# A nanobody against a putative dioxygenase

The target is a putative dioxygenase from Pseudomonadota.

Target sequence: MAILKFDHFNIRAPRELLDEVKTFYEEVVGLKVGPRPNFPFFGYWLYVENQPILHLMDWGEAPQNDEPSARFLDHVAFACDDLEGFIQKFKGLKVDFSSRSFDLPAGGKLTQLNITDPCGTGVELNFTQP

Starting nanobody, numbered sequentially: QVQLQESGGGLVQAGGSLRLSCAASGNTSNIASMGWYRQAPGKERELVASILNVGFPKYADSVKGRFTISRDNAKNTVYLQMNSLKPEDTAVYYCAARVLLPRPEGSRSHPVRNYWGQGTQVTVSS

Predicted structure:
Amino acid sequence: MAILKFDHFNIRAPRELLDEVKTFYEEVVGLKVGPRPNFPFFGYWLYVENQPILHLMDWGEAPQNDEPSARFLDHVAFACDDLEGFIQKFKGLKVDFSSRSFDLPAGGKLTQLNITDPCGTGVELNFTQP
Amino acid sequence: QVQLQESGGGLVQAGGSLRLSCAASGNTSNIASMGWYRQAPGKERELVASILNVGFPKYADSVKGRFTISRDNAKNTVYLQMNSLKPEDTAVYYCAARVLLPRPEGSRSHPVRNYWGQGTQVTVSS
Repeated sequence: MAILKFDHFNIRAPRELLDEVKTFYEEVVGLKVGPRPNFPFFGYWLYVENQPILHLMDWGEAPQNDEPSARFLDHVAFACDDLEGFIQKFKGLKVDFSSRSFDLPAGGKLTQLNITDPCGTGVELNFTQP
Repeated sequence: QVQLQESGGGLVQAGGSLRLSCAASGNTSNIASMGWYRQAPGKERELVASILNVGFPKYADSVKGRFTISRDNAKNTVYLQMNSLKPEDTAVYYCAARVLLPRPEGSRSHPVRNYWGQGTQVTVSS
């Protein structure tokens, strides 16, 4: 028996924030909304190719606390291609992003672009260059 | 520590137009989104339109094609152009902003906080 692959992660939020999250992951990150089972609660499934890797759900009571809270999940990361394409997209959209690069032990270079989703979660885009 | 100030509400005849403005002040460097909500007497507050700091407007079905949200990032201001107004649009309109608060050192996550304006009355007469 074995783990086969990462399957998905889930974001639960009130409807208005959930729609902002959907828009961010579609328009800024580049996921695509696609088919979703007919659950008894509102939500979206967002896809990379044929895999619904992000599930959004509007389920349960919305938080009533408007004070900042700490989170233990610091960020999520996507493997991406076309680093310069993403940089130009982010500049054109005026996305607040940071960049860092470092050499890999086995050769090649890893570049990270870091952005933040509307829920405040860090989103990392990873680019490996020979 | 964000303050929102709405303006542009008032009385207008059905079929008319109004433009609402919402100016954000204070620590505005990290606004993730802004939007407009409305609340008619005896009804729950509902989303009218929202826009991410990077664009991409979204609208309630009841206002699509009649209302347009836009944002001037240099002025930290969001606008709601309301055309073809109907008596059913009568409500108090509230501006809202979702703000990413400063993150802890070494963290890539931000706390998030919602801010609301005081509201501006829009009345559409038949």

All structures and binding effects here are computed rather than measured, and they may be mistaken.

## The CDR2 and CDR3 contacts

Design 1 makes the mutations F56L and H110G. In the nanobody's CDR2, Phe56 rests against the target's Thr23, Glu27 and Leu93, while CDR3's His110 touches target Thr116 and forms a backbone hydrogen bond with Gly120. The design is a poorer predicted binder than the start. It has no reliable docked structure, but a smaller side chain at 56 could lose packing, and glycine could loosen CDR3.

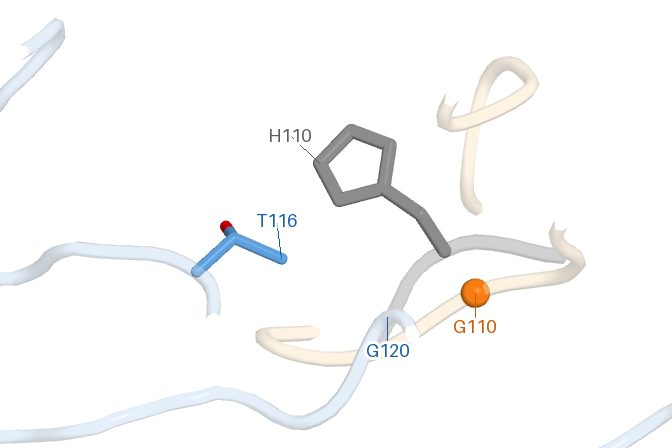
H110G near target Thr116 and Gly120, with the old side chain gray, the new one orange and the target's residues blue. Here and below, any dashes link polar atoms that lie close in one sampled model; the text goes by what most predictions agree on, which may be fewer bonds.

Design 2 combines L52D, R98K and S109I. Nanobody Leu52 lies against Glu20, Thr23 and Phe24 on a target helix, Arg98 touches Leu17 and forms a salt bridge with Glu20, and Ser109 hydrogen-bonds to the target's Asp74 backbone. The combination is predicted to be very harmful. Its placement is uncertain, though an aspartate beside the acidic Glu20 is a plausible liability.

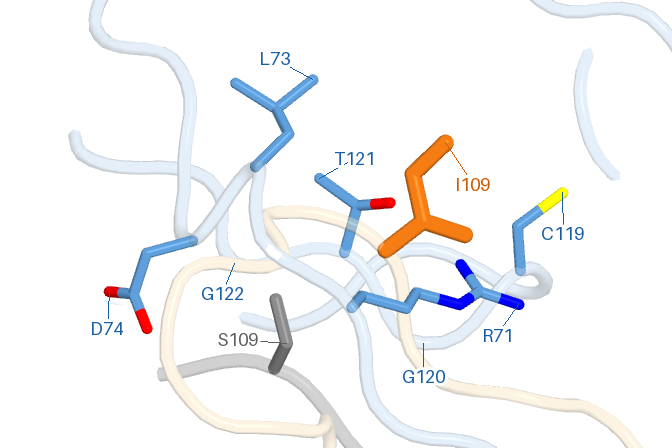
S109I, overlaid on the earlier design's pose, near target Arg71, Asp74 and Thr121.

Design 3 carries F56W, enlarging the ring beside target Thr23, Glu27 and Leu93, and R113M, replacing a CDR3 arginine that hydrogen-bonds to the target's Asp66 backbone. It is inferior to the start by the score. No dependable pose emerges, so crowding by tryptophan and the loss of a polar contact remain only possibilities.

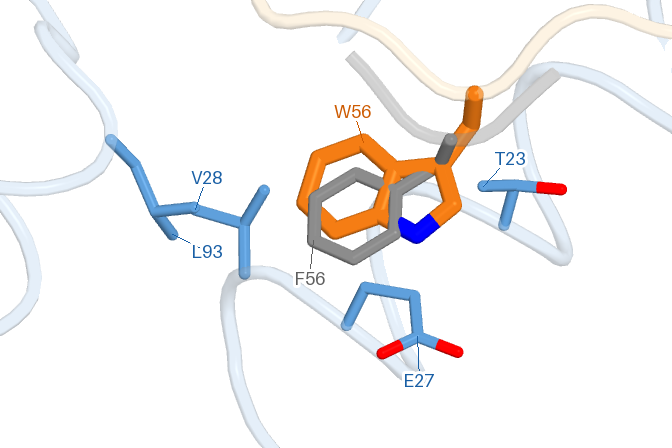
F56W beside target Thr23, Glu27, Val28 and Leu93.

## CDR3 along the target's strands and loops

Design 4 introduces L100Y and S107Y. Nanobody Leu100 touches target Thr116, and Ser107 hydrogen-bonds to Asp74. The pair is computed to be favorable and becomes the running best. Tyr100 hydrogen-bonds to the backbone of target Thr116 and Asp117 and leans on Thr116 and Gly120. Tyr107 lies against Asp74, which gains hydrogen bonds from nanobody Ser109. Tyrosine offers both a broad ring and a hydroxyl, which probably suits this partly polar surface, though neither mutation is tested alone.

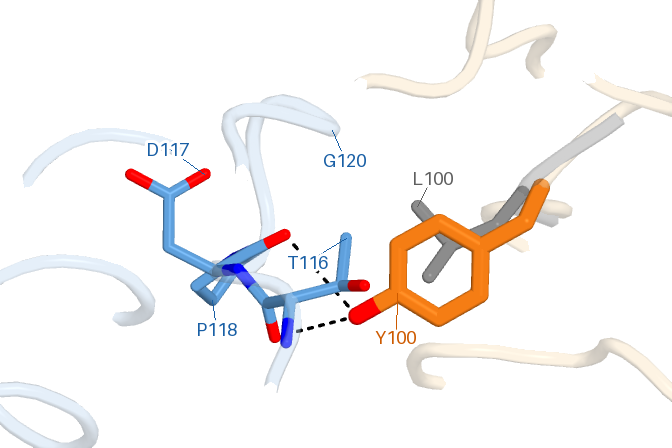
L100Y near target Thr116, Asp117, Pro118 and Gly120.

Design 5 adds R108I and P111L. Nanobody Arg108 touches target His75, hydrogen-bonds to Gln112 and Asn114, and forms a salt bridge with Glu124, whereas Pro111 only grazes Pro68. The result is a poorer predicted binder than the running best. Ile108 keeps a backbone hydrogen bond to target Asp74 and sits against His75, Asn114 and Gly122, while Leu111 meets Pro68. The cost could come from arginine's lost polar bonds or proline's lost rigidity.

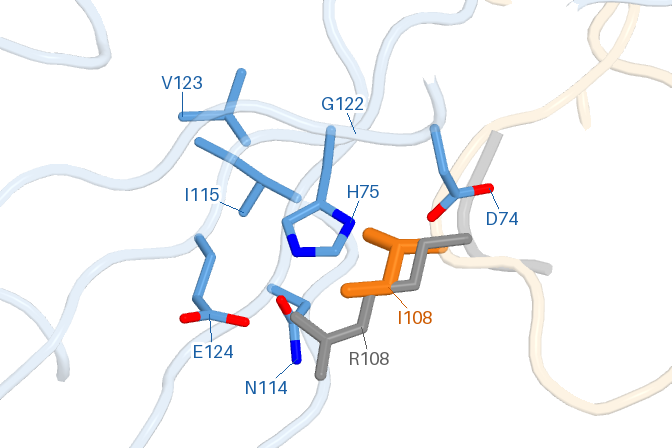
R108I among target Asp74, His75, Asn114, Gly122 and Glu124.

Design 6 pairs S109N with N114L. Ser109 bonds to target Asp74 through both backbone and side chain, and the nanobody's Asn114 merely brushes Asp66. The mutations are predicted to be harmless but of no clear benefit, so the running best stands. Asn109 still touches Asp74 and now hydrogen-bonds to the target's Leu73 backbone, perhaps an even exchange. Leu114 stays peripheral, just reaching target Asn65.

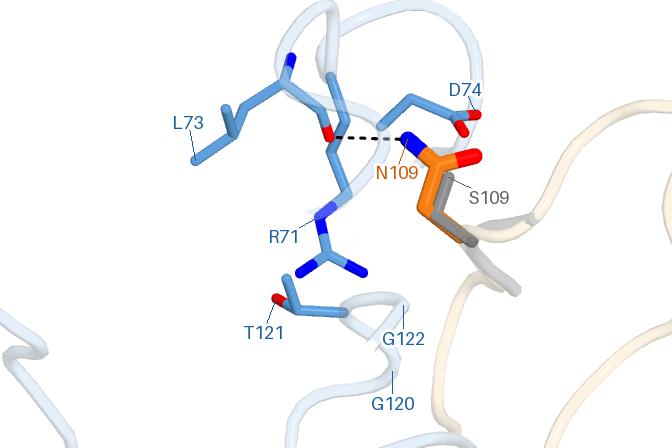
S109N near target Arg71, Leu73 and Asp74.

Design 7 tries L101V, at a nanobody position with no lasting target contact, and S109E, again replacing the serine bonded to Asp74. It is computed to be unfavorable. Val101 skims target Pro68, and Glu109 gains a salt bridge with Arg71 while bonding to Asp74 through its backbone. However, nanobody Arg108 loses its bond to Gln112, and placing a carboxylate beside Asp74 may cost more than the new salt bridge returns.

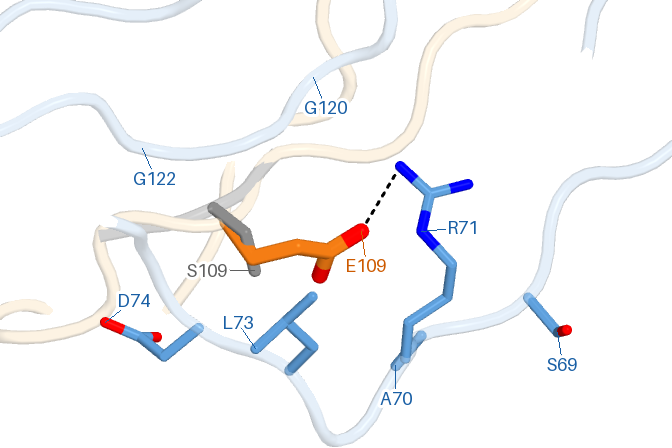
S109E near target Arg71, Leu73 and Asp74.

## The helix face and the strand surface

Design 8 brings together L52Y, R98Y and Y100P. Nanobody Leu52 and Arg98 both engage target Glu20, and Tyr100 bonds to the backbone of Thr116 and Asp117. By the score it is far inferior to the running best. The complex cannot be modelled with confidence, but tyrosine cannot replace Arg98's salt bridge, and proline cannot supply Tyr100's hydroxyl.

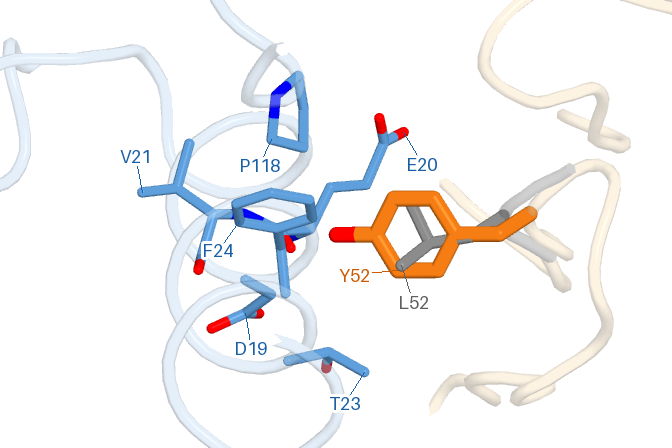
L52Y, overlaid on the earlier design's pose, near target Glu20, Thr23 and Phe24.

Design 9 combines V54A, R108I and H110R. Nanobody Val54 contacts target Val95, Arg108 has its polar links to Gln112, Asn114 and Glu124, and His110 sits by Thr116 and Gly120. The set is predicted to be helpful and is carried forward. Ala54 lightly touches target Val28, Leu93 and Val95, and Ile108 packs as in design 5. Arg110 preserves histidine's contacts, adding a salt bridge to target Asp96 and a backbone bond to Arg71, while nanobody Pro104 and Tyr107 reach Pro68. Since R108I appears in both a loss and a gain, its companion mutations probably decide the difference.

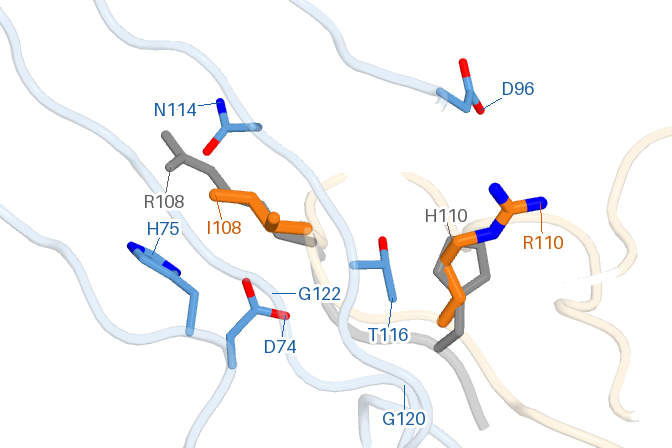
R108I and H110R near target Asp74, His75, Asp96, Thr116 and Gly120.

Design 10 makes N30I in CDR1, where asparagine scarcely reaches target Asp96, and L52Q, at the leucine covering Glu20, Thr23 and Phe24. It is a poorer predicted binder. Ile30 now contacts Asp96, and nanobody Lys58 gains a salt bridge with Asp19. Gln52 hydrogen-bonds to the Glu20 backbone but lets go of Thr23 and Phe24, suggesting that new polar bonds do not repay the lost nonpolar packing.

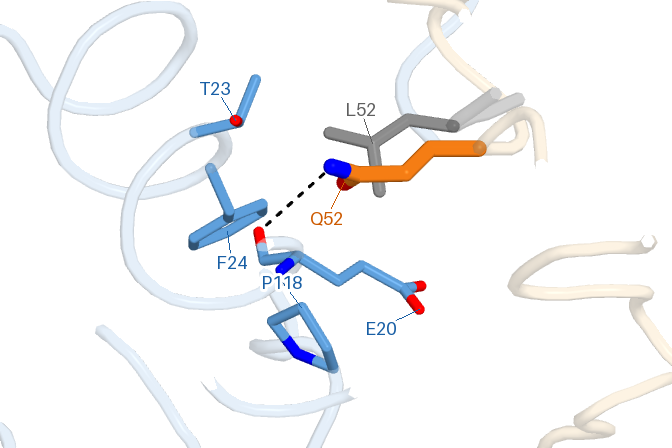
L52Q beside target Glu20, Thr23, Phe24 and Pro118.

Design 11 makes three conservative mutations, L52V, I108L and V112I. Nanobody Leu52 covers the helix, Ile108 lies on target His75, Asn114 and Gly122, and the Val112 backbone bonds to Asp66. The design is computed to be strongly unfavorable. No trustworthy pose explains why, but all three side chains stay hydrophobic, so their exact shape may matter.

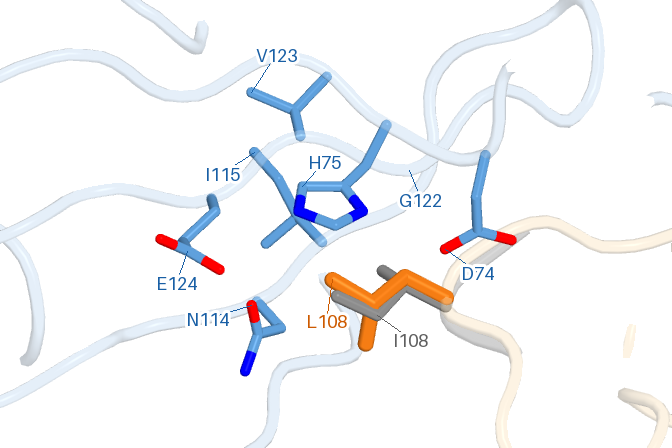
I108L among target Asp74, His75, Asn114 and Gly122.

Design 12 repeats I108L beside target His75, now with Y100D, which removes the tyrosine bonded to Thr116 and Asp117. It too is a much poorer predicted binder, with no settled binding mode. An aspartate near target Asp117 could be repelled, although I108L, common to this design and the previous one, is also suspect.

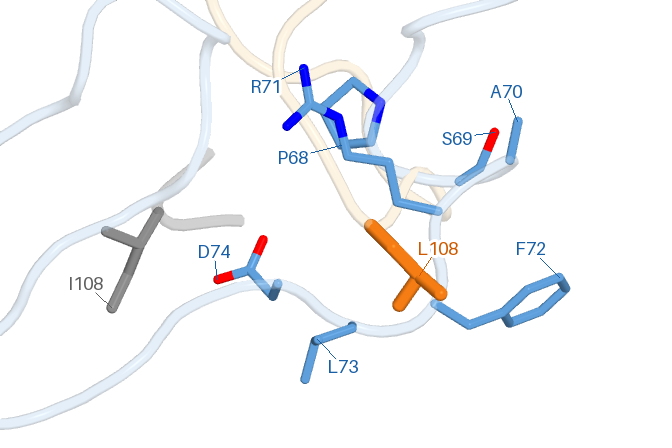
I108L, overlaid on the earlier design's pose, near target Pro68, Arg71 and Asp74.

Design 13 pairs K58V with I108Y. Nanobody Lys58 touches target Thr23 but lies near the positively charged Lys22, and Ile108 rests on His75, Asn114 and Gly122. The design is far superior by the score and becomes the running best. Val58 fits against target Asp19, Glu20 and Thr23. Tyr108 retains the His75 contact and the backbone bond to Asp74, and it hydrogen-bonds to the target's Arg100. Nanobody Ser50 also gains a bond to Glu20. Relief of charge repulsion, closer helix packing and the new hydrogen bonds may all contribute.

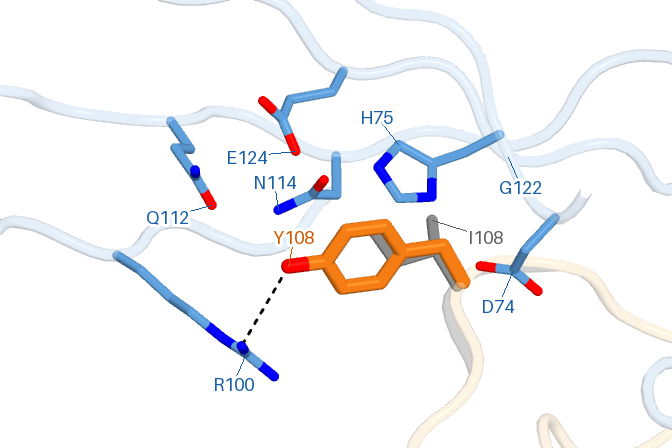
I108Y among target Asp74, His75, Arg100 and Asn114.

## The Pro68 region and the Leu93 patch

Design 14 carries N30Y, Y107V and S109Y. Nanobody Asn30 has no persistent partner, Tyr107 spans target Pro68, Ser69 and Asp74, and Ser109 nestles among Pro68, Arg71, Asp74 and Thr121. The mutations are predicted to be very harmful. Tyr30 only grazes target Asp96, and Val107 hardly reaches Asp74. Tyr109 hydrogen-bonds to Arg71, but nanobody Pro104 and Pro111 both leave Pro68. Shrinking one side chain while enlarging another probably disturbs how CDR3 sits here.

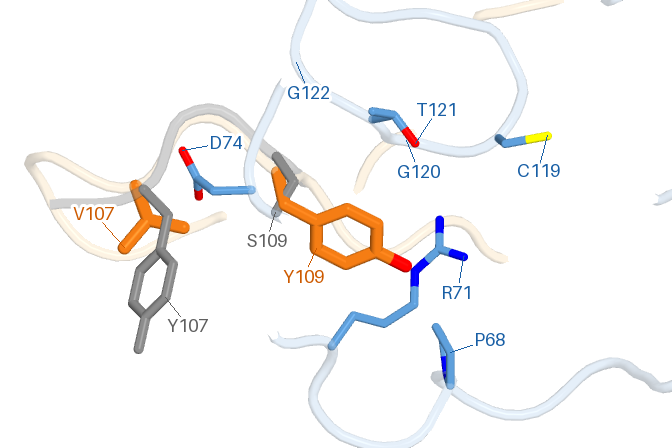
S109Y and Y107V near target Pro68, Arg71, Asp74 and Thr121.

Design 15 applies A54V and F56L. Nanobody Ala54 contacts target Leu93, and Phe56 covers Glu27, Val28 and Leu93. By the score the design is far inferior. Val54 touches Leu93 and Val95, but Leu56 reaches only Thr23 and Glu27. Nanobody Leu52 also loses Thr23, and Asn53 loses its bond to the target's Lys94 backbone. Leucine may be too small to bridge this patch, and valine may shift the loop.

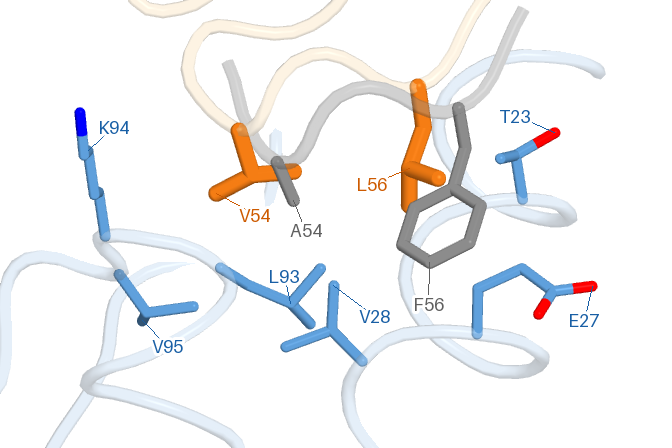
F56L and A54V near target Thr23, Glu27, Val28, Leu93 and Val95.

## What the target favors

The best overall is design 13, a far better predicted binder than the start, carrying V54A, K58V, L100Y, S107Y, R108Y and H110R.

Final sequence: QVQLQESGGGLVQAGGSLRLSCAASGNTSNIASMGWYRQAPGKERELVASILNAGFPVYADSVKGRFTISRDNAKNTVYLQMNSLKPEDTAVYYCAARVYLPRPEGYYSRPVRNYWGQGTQVTVSS

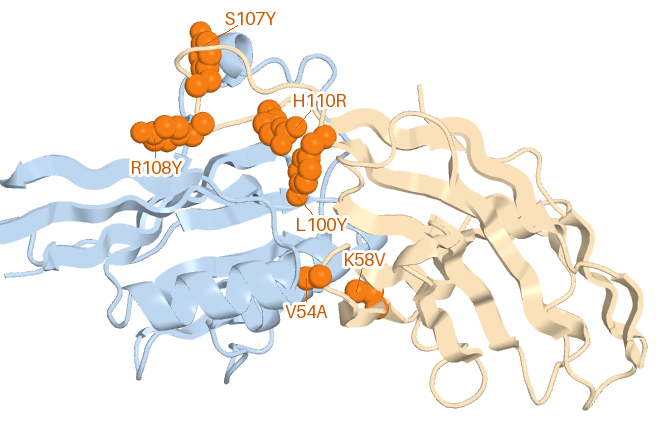
The final complex, with the target pale blue, the nanobody pale orange and side chains that differ from the start as orange spheres.

On the target's helix and the neighboring Leu93, the predictions favor nonpolar side chains of particular sizes: Leu52, Phe56, a small Ala54, and Val58 in place of a positive charge near target Lys22. Target Glu20 takes polar partners, namely nanobody Ser33, Ser50 and Arg98.

In CDR3, they favor tyrosines: at 100 for the target's Thr116 and Asp117 backbone, at 107 for Pro68 and Ser69, and at 108 for His75 and Arg100. Position 109 suits a small polar residue beside target Asp74. Nanobody Arg110 holds Thr116 and Gly120, although its Asp96 salt bridge is absent from the final model, and Arg113 pairs with Asp66.

The predictions disfavor designs that replace Leu52, Phe56 or Arg98, put leucine at 108, use large side chains at 109, or bring acidic groups near the target's own. Because every design changes several residues, these preferences are firmer for the combinations than for any single position.